User: A tyrosine on one helix stands out at this site, lying against the strands of a 65-residue minibinder. The target is a YqaJ viral recombinase domain-containing protein from Euteleosteomorpha.

Target: MKNVNYSRCGLVIHPDVPWLGASPDGLIYDPMECPPFGLVEIKCPNVKNDVDCKYLQMQHGTATLQRRHAYYWQVQGQLLITGLQWCDFVVCAQEDVLVQRLHLDPEVTGVIREKADYYYYYVNIYMQNYLSLKPQH

Starting binder: GAEVFEPTDDTPDGIRLVPLFARLEGSDEITGFALHIVPADGDEEDERELEALKRRLAEAVEAAQ

Here is the predicted structure of the unmutated complex.
């Protein structure tokens, strides 16, 4: 089985190696999941409690990561590139810790894939054409 | 080195997409690409993560040679 390279900071694409990323230090095991391996992502905001965190929303005493926030999209991007299906999103405030399990969101990852393909394809073609073209004379 | 191009106007509100590409010095061929996703109003930690990704992308391009 071939190891997958990925980055905790974003999507990494290399033309000669389709996927390039950071170490899998953020892997965890849960036999109740299928597949049982998932990611962990840790944020340590400088707030006393999770209820004070801007990107969390409170519902019935439970804080959850807002789907529209960039960190939700960042997690979805990492799931897309690693091929994994879930991630424990951990928020370490000064006085409490929240753990929320996020699962792959096909709508969000679909958009991320389209944009990644657009940038990769567009930038590659644009840069090749720009570097090779000498206008007139 | 790594060159950063700004995303188009179709970026979701509050989310900044940062396409990164890299080439060996003196080459006219792009051999590295990454897409980073950060808050539009990101903090110092978000900026450190972006700089770290730029470094790793450059290292990966150099190592692939």
């Amino acid at each position: 089985m071939k190891n997958v390279n990925y980055s905790r900071c974003g999507l990494v694409i290399h033309p000669d190696v389709p996927w390039l990323g950071a170490s899998p230090d953020g892997l965890i095991y849960d036999p109740m999941e299928c597949p049982p391996f998932g990611l962990v992502e840790i944020k340590c905001p400088n707030v006393k409690n999770d209820v004070d965190c801007k990107y969390l929303q409170m519902q019935h005493g439970t804080a959850t990561l807002q789907r529209r926030h960039a960190y939700y999209w960042q997690v979805q991007g990492q799931l897309l590139i690693t091929g994994l299906q879930w991630c424990d999103f951990v928020v370490c405030a000064q006085e409490d810790v929240l753990v929320q399990r996020l699962h792959l969101d096909p709508e969000v990852t679909g958009v991320i894939r389209e944009k990644a393909d657009y940038y990769y394809y567009y930038v590659n073609i644009y840069m090749q054409n720009y570097l090779s073209l000498k206008p007139q004379h | 080195g790594a060159e950063v191009f700004e995303p188009t106007d179709d970026t979701p509100d509050g989310i900044r997409l940062v396409p990164l590409f890299a080439r060996l010095e003196g080459s006219d061929e792009i051999t590295g690409f990454a897409l980073h996703i950060v808050p539009a109003d990101g903090d110092e930690e978000d900026e450190r993560e972006l700089e770290a990704l730029k470094r790793r992308l450059a290292e990966a391009v150099e190592a692939a040679q």

How do they fit together?

Model: That tyrosine is target Y119, met by binder L17, P19, F33 and L35. Binder I15 and I37 rest on target W73, and binder D46 hydrogen-bonds to target Y71. All structures and outcomes here are computed, so experiments might disagree. Each candidate is built on the best design so far, the parent sequence.

User: Would you keep L17Q+D28N or drop it?

Model: Drop it; predicted binding suffers. Binder L17, on the second strand, lies against target K115 and Y119. Glutamine keeps only K115, and binder F33 and L35 also lose Y119. Binder loop residue 28 merely grazes the target either way, but the effects of the two swaps aren't separated here.

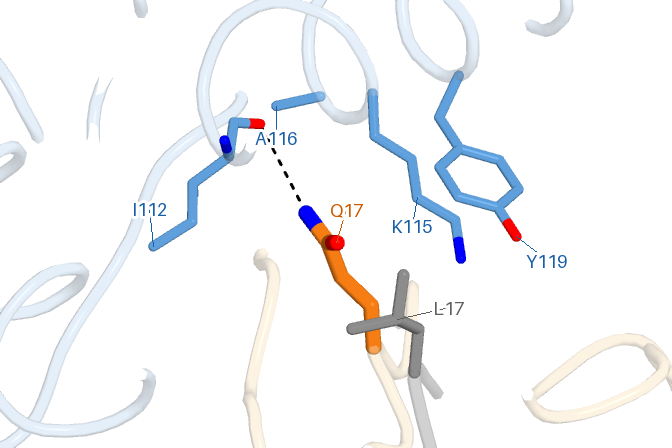
L17Q near target K115 and Y119, with the old side chain gray, the new one orange and target residues blue. Here and below, any dashes link polar atoms that lie close in one sampled model; the text goes by what most predictions agree on, which may be fewer bonds.

User: Is binding gained or reduced with R23A+E49M?

Model: Sharply reduced, by prediction, with no reliable bound arrangement. Binder R23, on the second strand, only brushes target L131, while E49, on the binder helix, forms a salt bridge with target K43 close to the like-charged E41. Losing that bridge may matter, though either swap could be responsible.

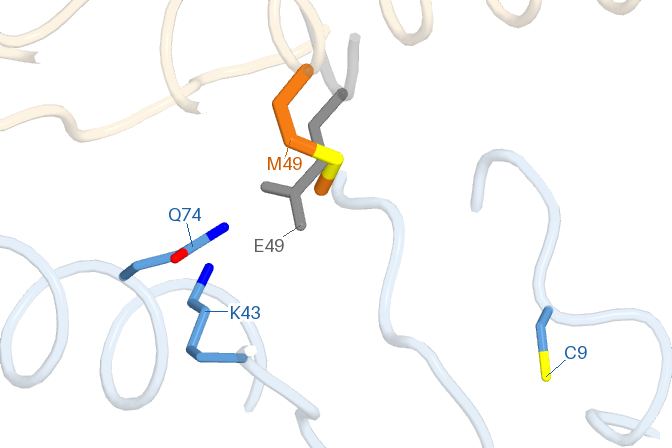
E49M with target C9, K43 and Q74.

User: Where does L17Q alone land relative to the parent sequence?

Model: Far below it in the predictions, which can't place the binder with confidence. A polar amide probably replaces leucine poorly against target Y119 and the carbon stem of K115. The contacts don't explain why it fares worse without D28N.

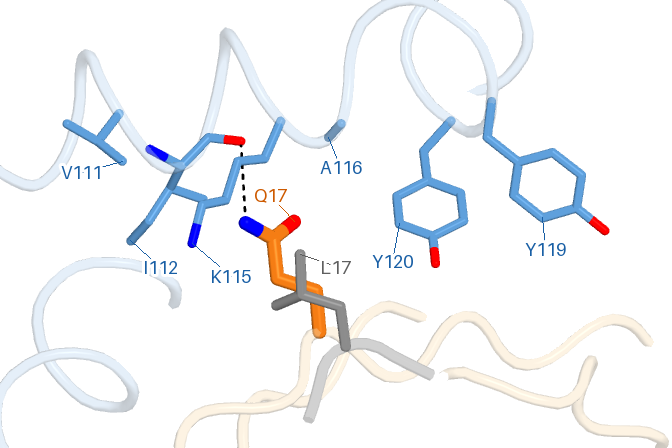
L17Q among target I112, K115, A116 and Y119.

User: Is L53F+A60Q one to keep?

Model: No; modelled binding suffers. Neither original residue on the binder helix touches the target consistently. F53 just skims target G21, Q60 skims target I13, and the binder shifts, so the extra bulk seems to buy little packing.

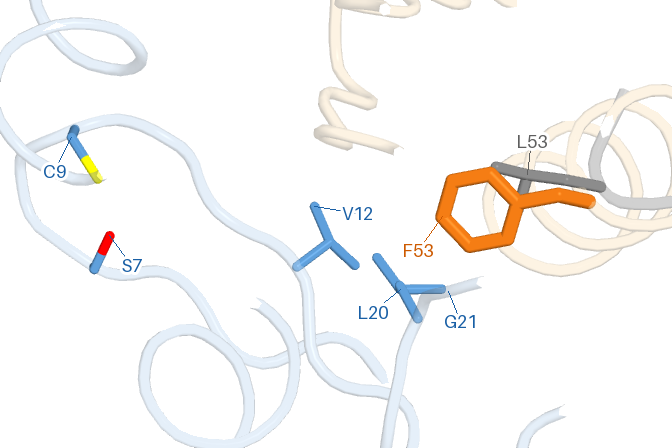
L53F near target V12, L20 and G21.

User: Does P12W gain or lose binding?

Model: It gains in the prediction and becomes the parent sequence. The binder's loop proline has no lasting contact, whereas tryptophan reaches target W73 and K115. Its broad ring plausibly suits both an aromatic neighbour and a lysine stem. The binder also resettles, bringing P7 onto target V123 and D10 onto target Y119, while F33 and L35 leave that tyrosine.

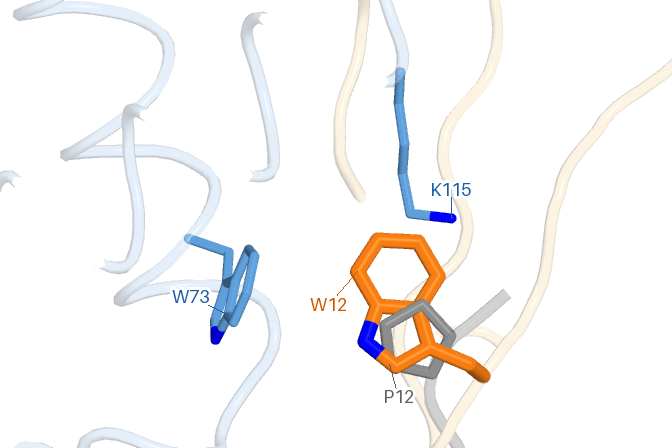
P12W with target W73 and K115.

User: Where does P7F land against this new parent?

Model: On par in predicted binding, so it isn't carried forward. Proline and phenylalanine both meet target V123 from the binder's first strand. The binder moves, but the larger ring finds no additional partner.

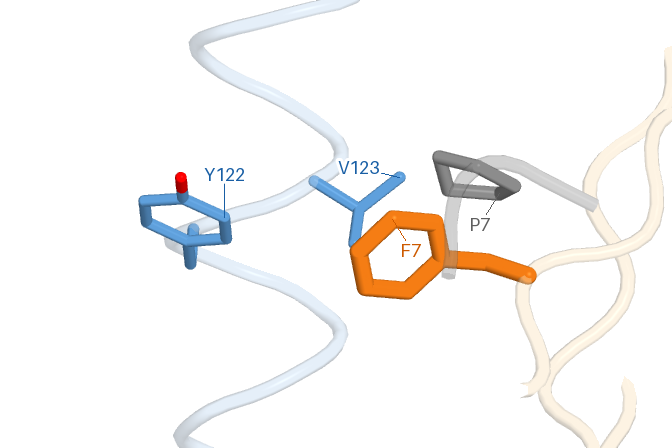
P7F beside target Y122 and V123.

User: Would you keep D46L?

Model: Drop it; computed binding suffers badly. Aspartate on the binder helix hydrogen-bonds to target Y71, while leucine can only lean against it. The binder shifts, and its P7 and F33 lose target V123 and Y120, respectively. Greasy contact apparently can't replace the polar bond.

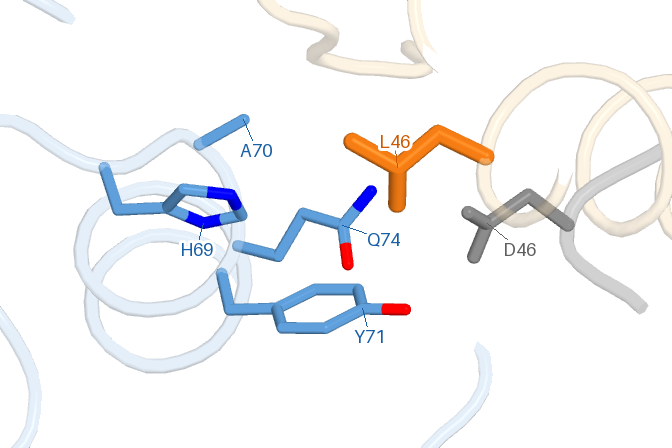
D46L near target A70, Y71 and Q74.

User: Is binding gained or reduced with V38I?

Model: Gained, as modelled, so V38I joins P12W in the parent sequence. Both side chains, on the third strand, only graze target A70 and Q74, which leaves the gain unexplained locally. It may be indirect: binder P7 picks up target M127, binder I30 meets target Q128, and binder D10 hydrogen-bonds to target Y119.

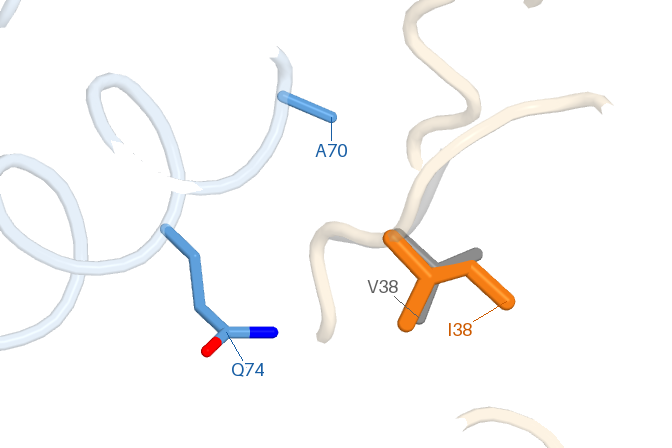
V38I with target A70 and Q74.

User: Where does D46S stand relative to that parent?

Model: Below it in predicted binding. Aspartate both touches and hydrogen-bonds to target Y71, and serine does neither consistently. Although polar, it is probably too short to reach.

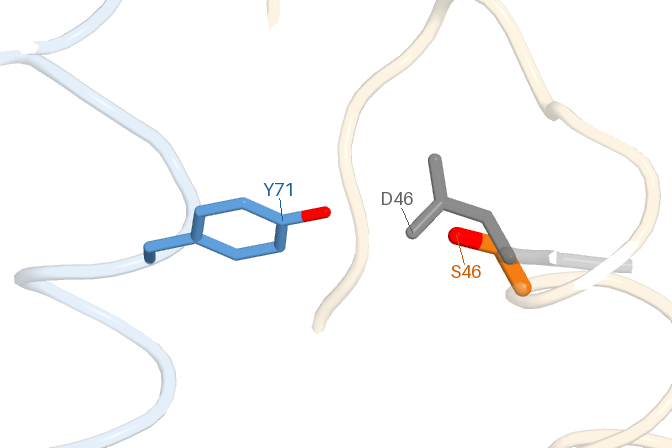
D46S and target Y71.

User: Keep or drop D46K?

Model: Drop it; binding is expected to suffer greatly, and no dependable complex emerges. Lysine reverses the charge and can't accept a hydrogen bond from target Y71 as aspartate can, either of which could contribute.

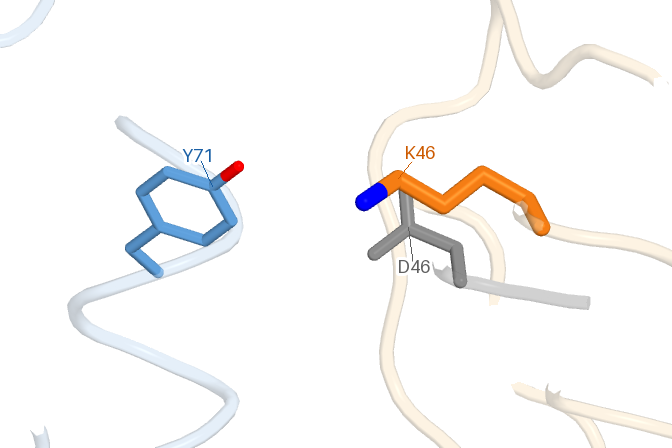
D46K and target Y71.

User: Does binding rise or fall with P7F+P19F?

Model: It rises in the prediction, and both swaps enter the parent sequence. Binder position 7 keeps target V123 and trades M127 for Y119 and Y122. Position 19, on the second strand, extends from target Y119 to W19, K115 and A116 as well. As the binder shifts, its D9 takes over from D10 in a salt bridge to target K115.

The rings seem to cover this aromatic surface better than prolines. P7F alone is neutral on an earlier parent, but P19F is never tested alone, so the credit goes to the pair.

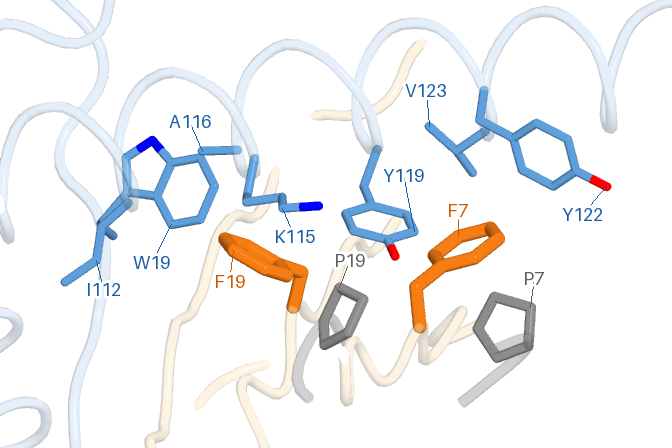
P7F+P19F among target W19, K115, Y119, Y122 and V123.

User: Where does D46K land on this updated parent?

Model: Below it, by prediction. This time the complex can be modelled, but lysine finds no stable partner and the bond to target Y71 disappears. The added rings apparently don't make the aspartate dispensable.

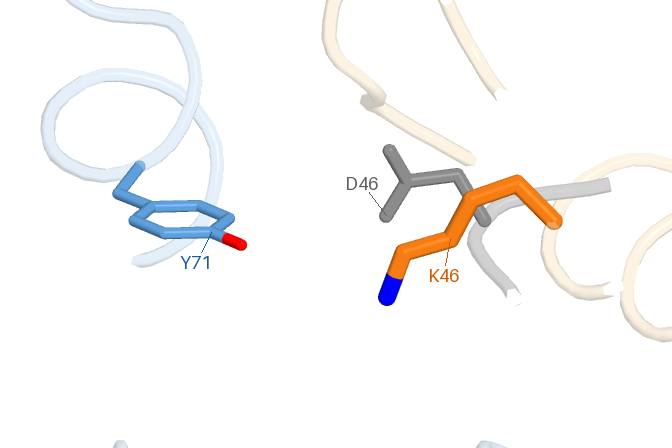
D46K beside target Y71.

User: Would you keep I38R+L57M or drop it?

Model: Either way; predicted binding hardly shifts, so the parent sequence stays. Arginine still brushes target A70, while methionine on the binder helix gives up leucine's contact with target L20. Binder F19 and F21 also leave target W19, suggesting that those contacts aren't essential.

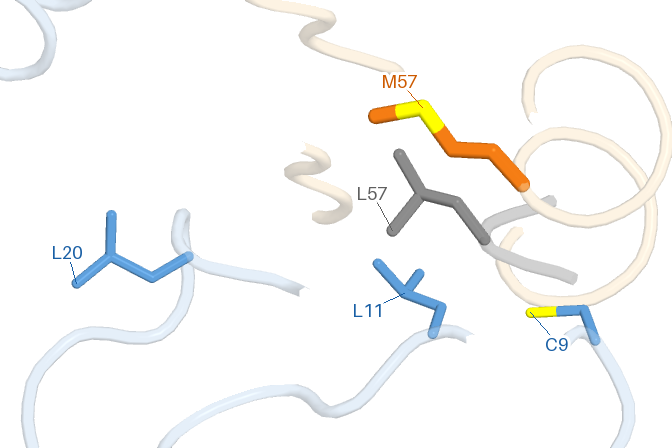
L57M near target C9, L11 and L20.

User: Is binding gained or reduced with A34I?

Model: Greatly reduced, as computed. Alanine on the binder's third strand sits against target L20; isoleucine meets target L11 and G21 instead. The binder moves, and its D9 packing and T11 hydrogen bond with target K115 are lost. In the parent, binder F33 and L35 form backbone hydrogen bonds with target L20, so a branched side chain between them may crowd a close fit.

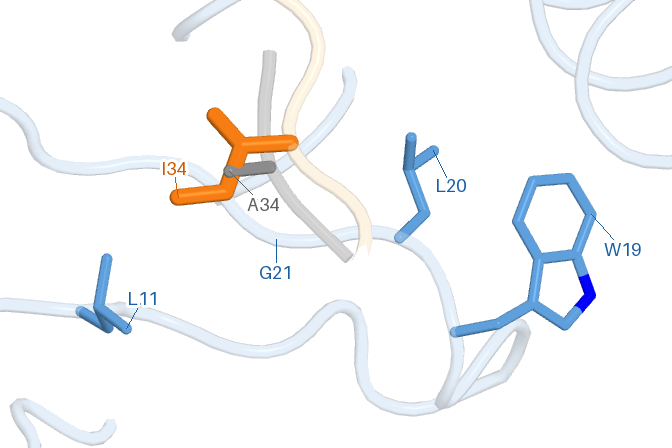
A34I among target L11, W19, L20 and G21.

User: How does I15F compare with the parent sequence?

Model: It lands below it in modelled binding. Both residues touch target H69, A70 and W73 from the second strand, so the ring adds no partner, and the binder shifts. Isoleucine's shape may fit better, though the contacts don't settle it.

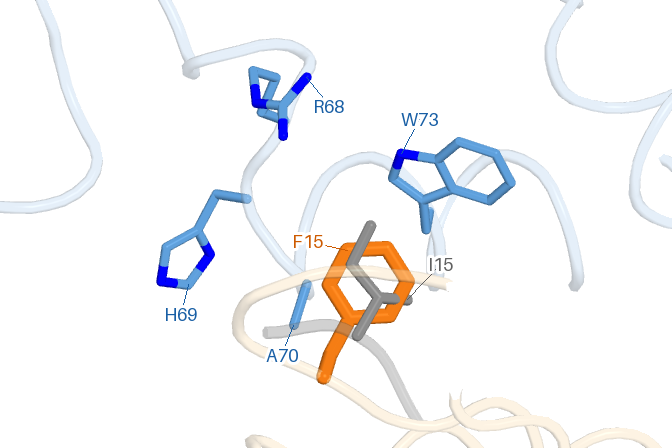
I15F with target H69, A70 and W73.

User: Would you keep W12P?

Model: Drop it; predicted binding suffers. Restoring proline removes the tryptophan's packing against target W73, V111 and K115, along with the bond from binder T11 to K115. This mirrors P12W and supports the ring as an anchor for the loop.

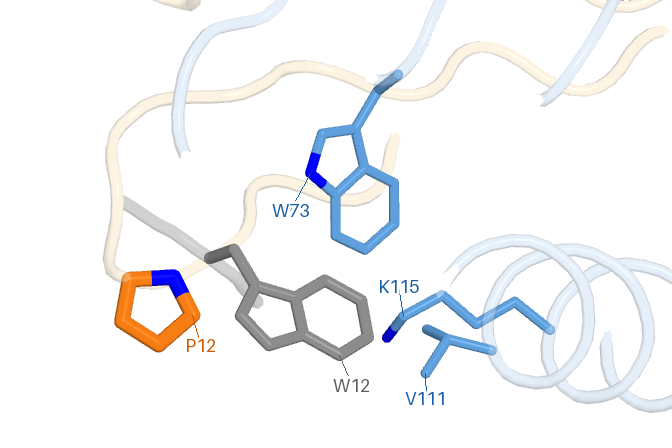
W12P with target W73, V111 and K115.

User: Which candidate is best overall?

Model: The one carrying P7F+P12W+P19F+V38I. It is predicted to bind far better than the starting binder, with a confidently modelled interface.

Final binder: GAEVFEFTDDTWDGIRLVFLFARLEGSDEITGFALHIIPADGDEEDERELEALKRRLAEAVEAAQ

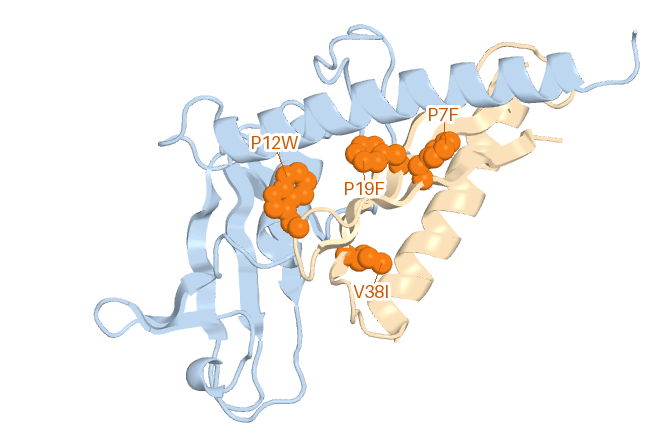
The whole final complex, with the target pale blue, the binder pale orange and side chains that differ from the start as orange spheres.

User: What does this target want from a binder?

Model: The predictions favor aromatic cover for its helices: tryptophan at binder position 12 against target W73, V111 and K115, and phenylalanines together at binder 7 and 19 around target Y119. They favor aspartate at binder 46, bonding to target Y71, over leucine, serine or lysine. Binder 34 does better as a small alanine where the strand pairs with target L20. Isoleucine is preferred to phenylalanine at binder 15 and, for less clear reasons, to valine at 38.

In the binder, they argue against polar glutamine in place of L17, a bulky branch at 34 and giving up D46, and against the paired swaps R23A+E49M and L53F+A60Q. Large rings seem most useful where they reach additional nonpolar surface on the target.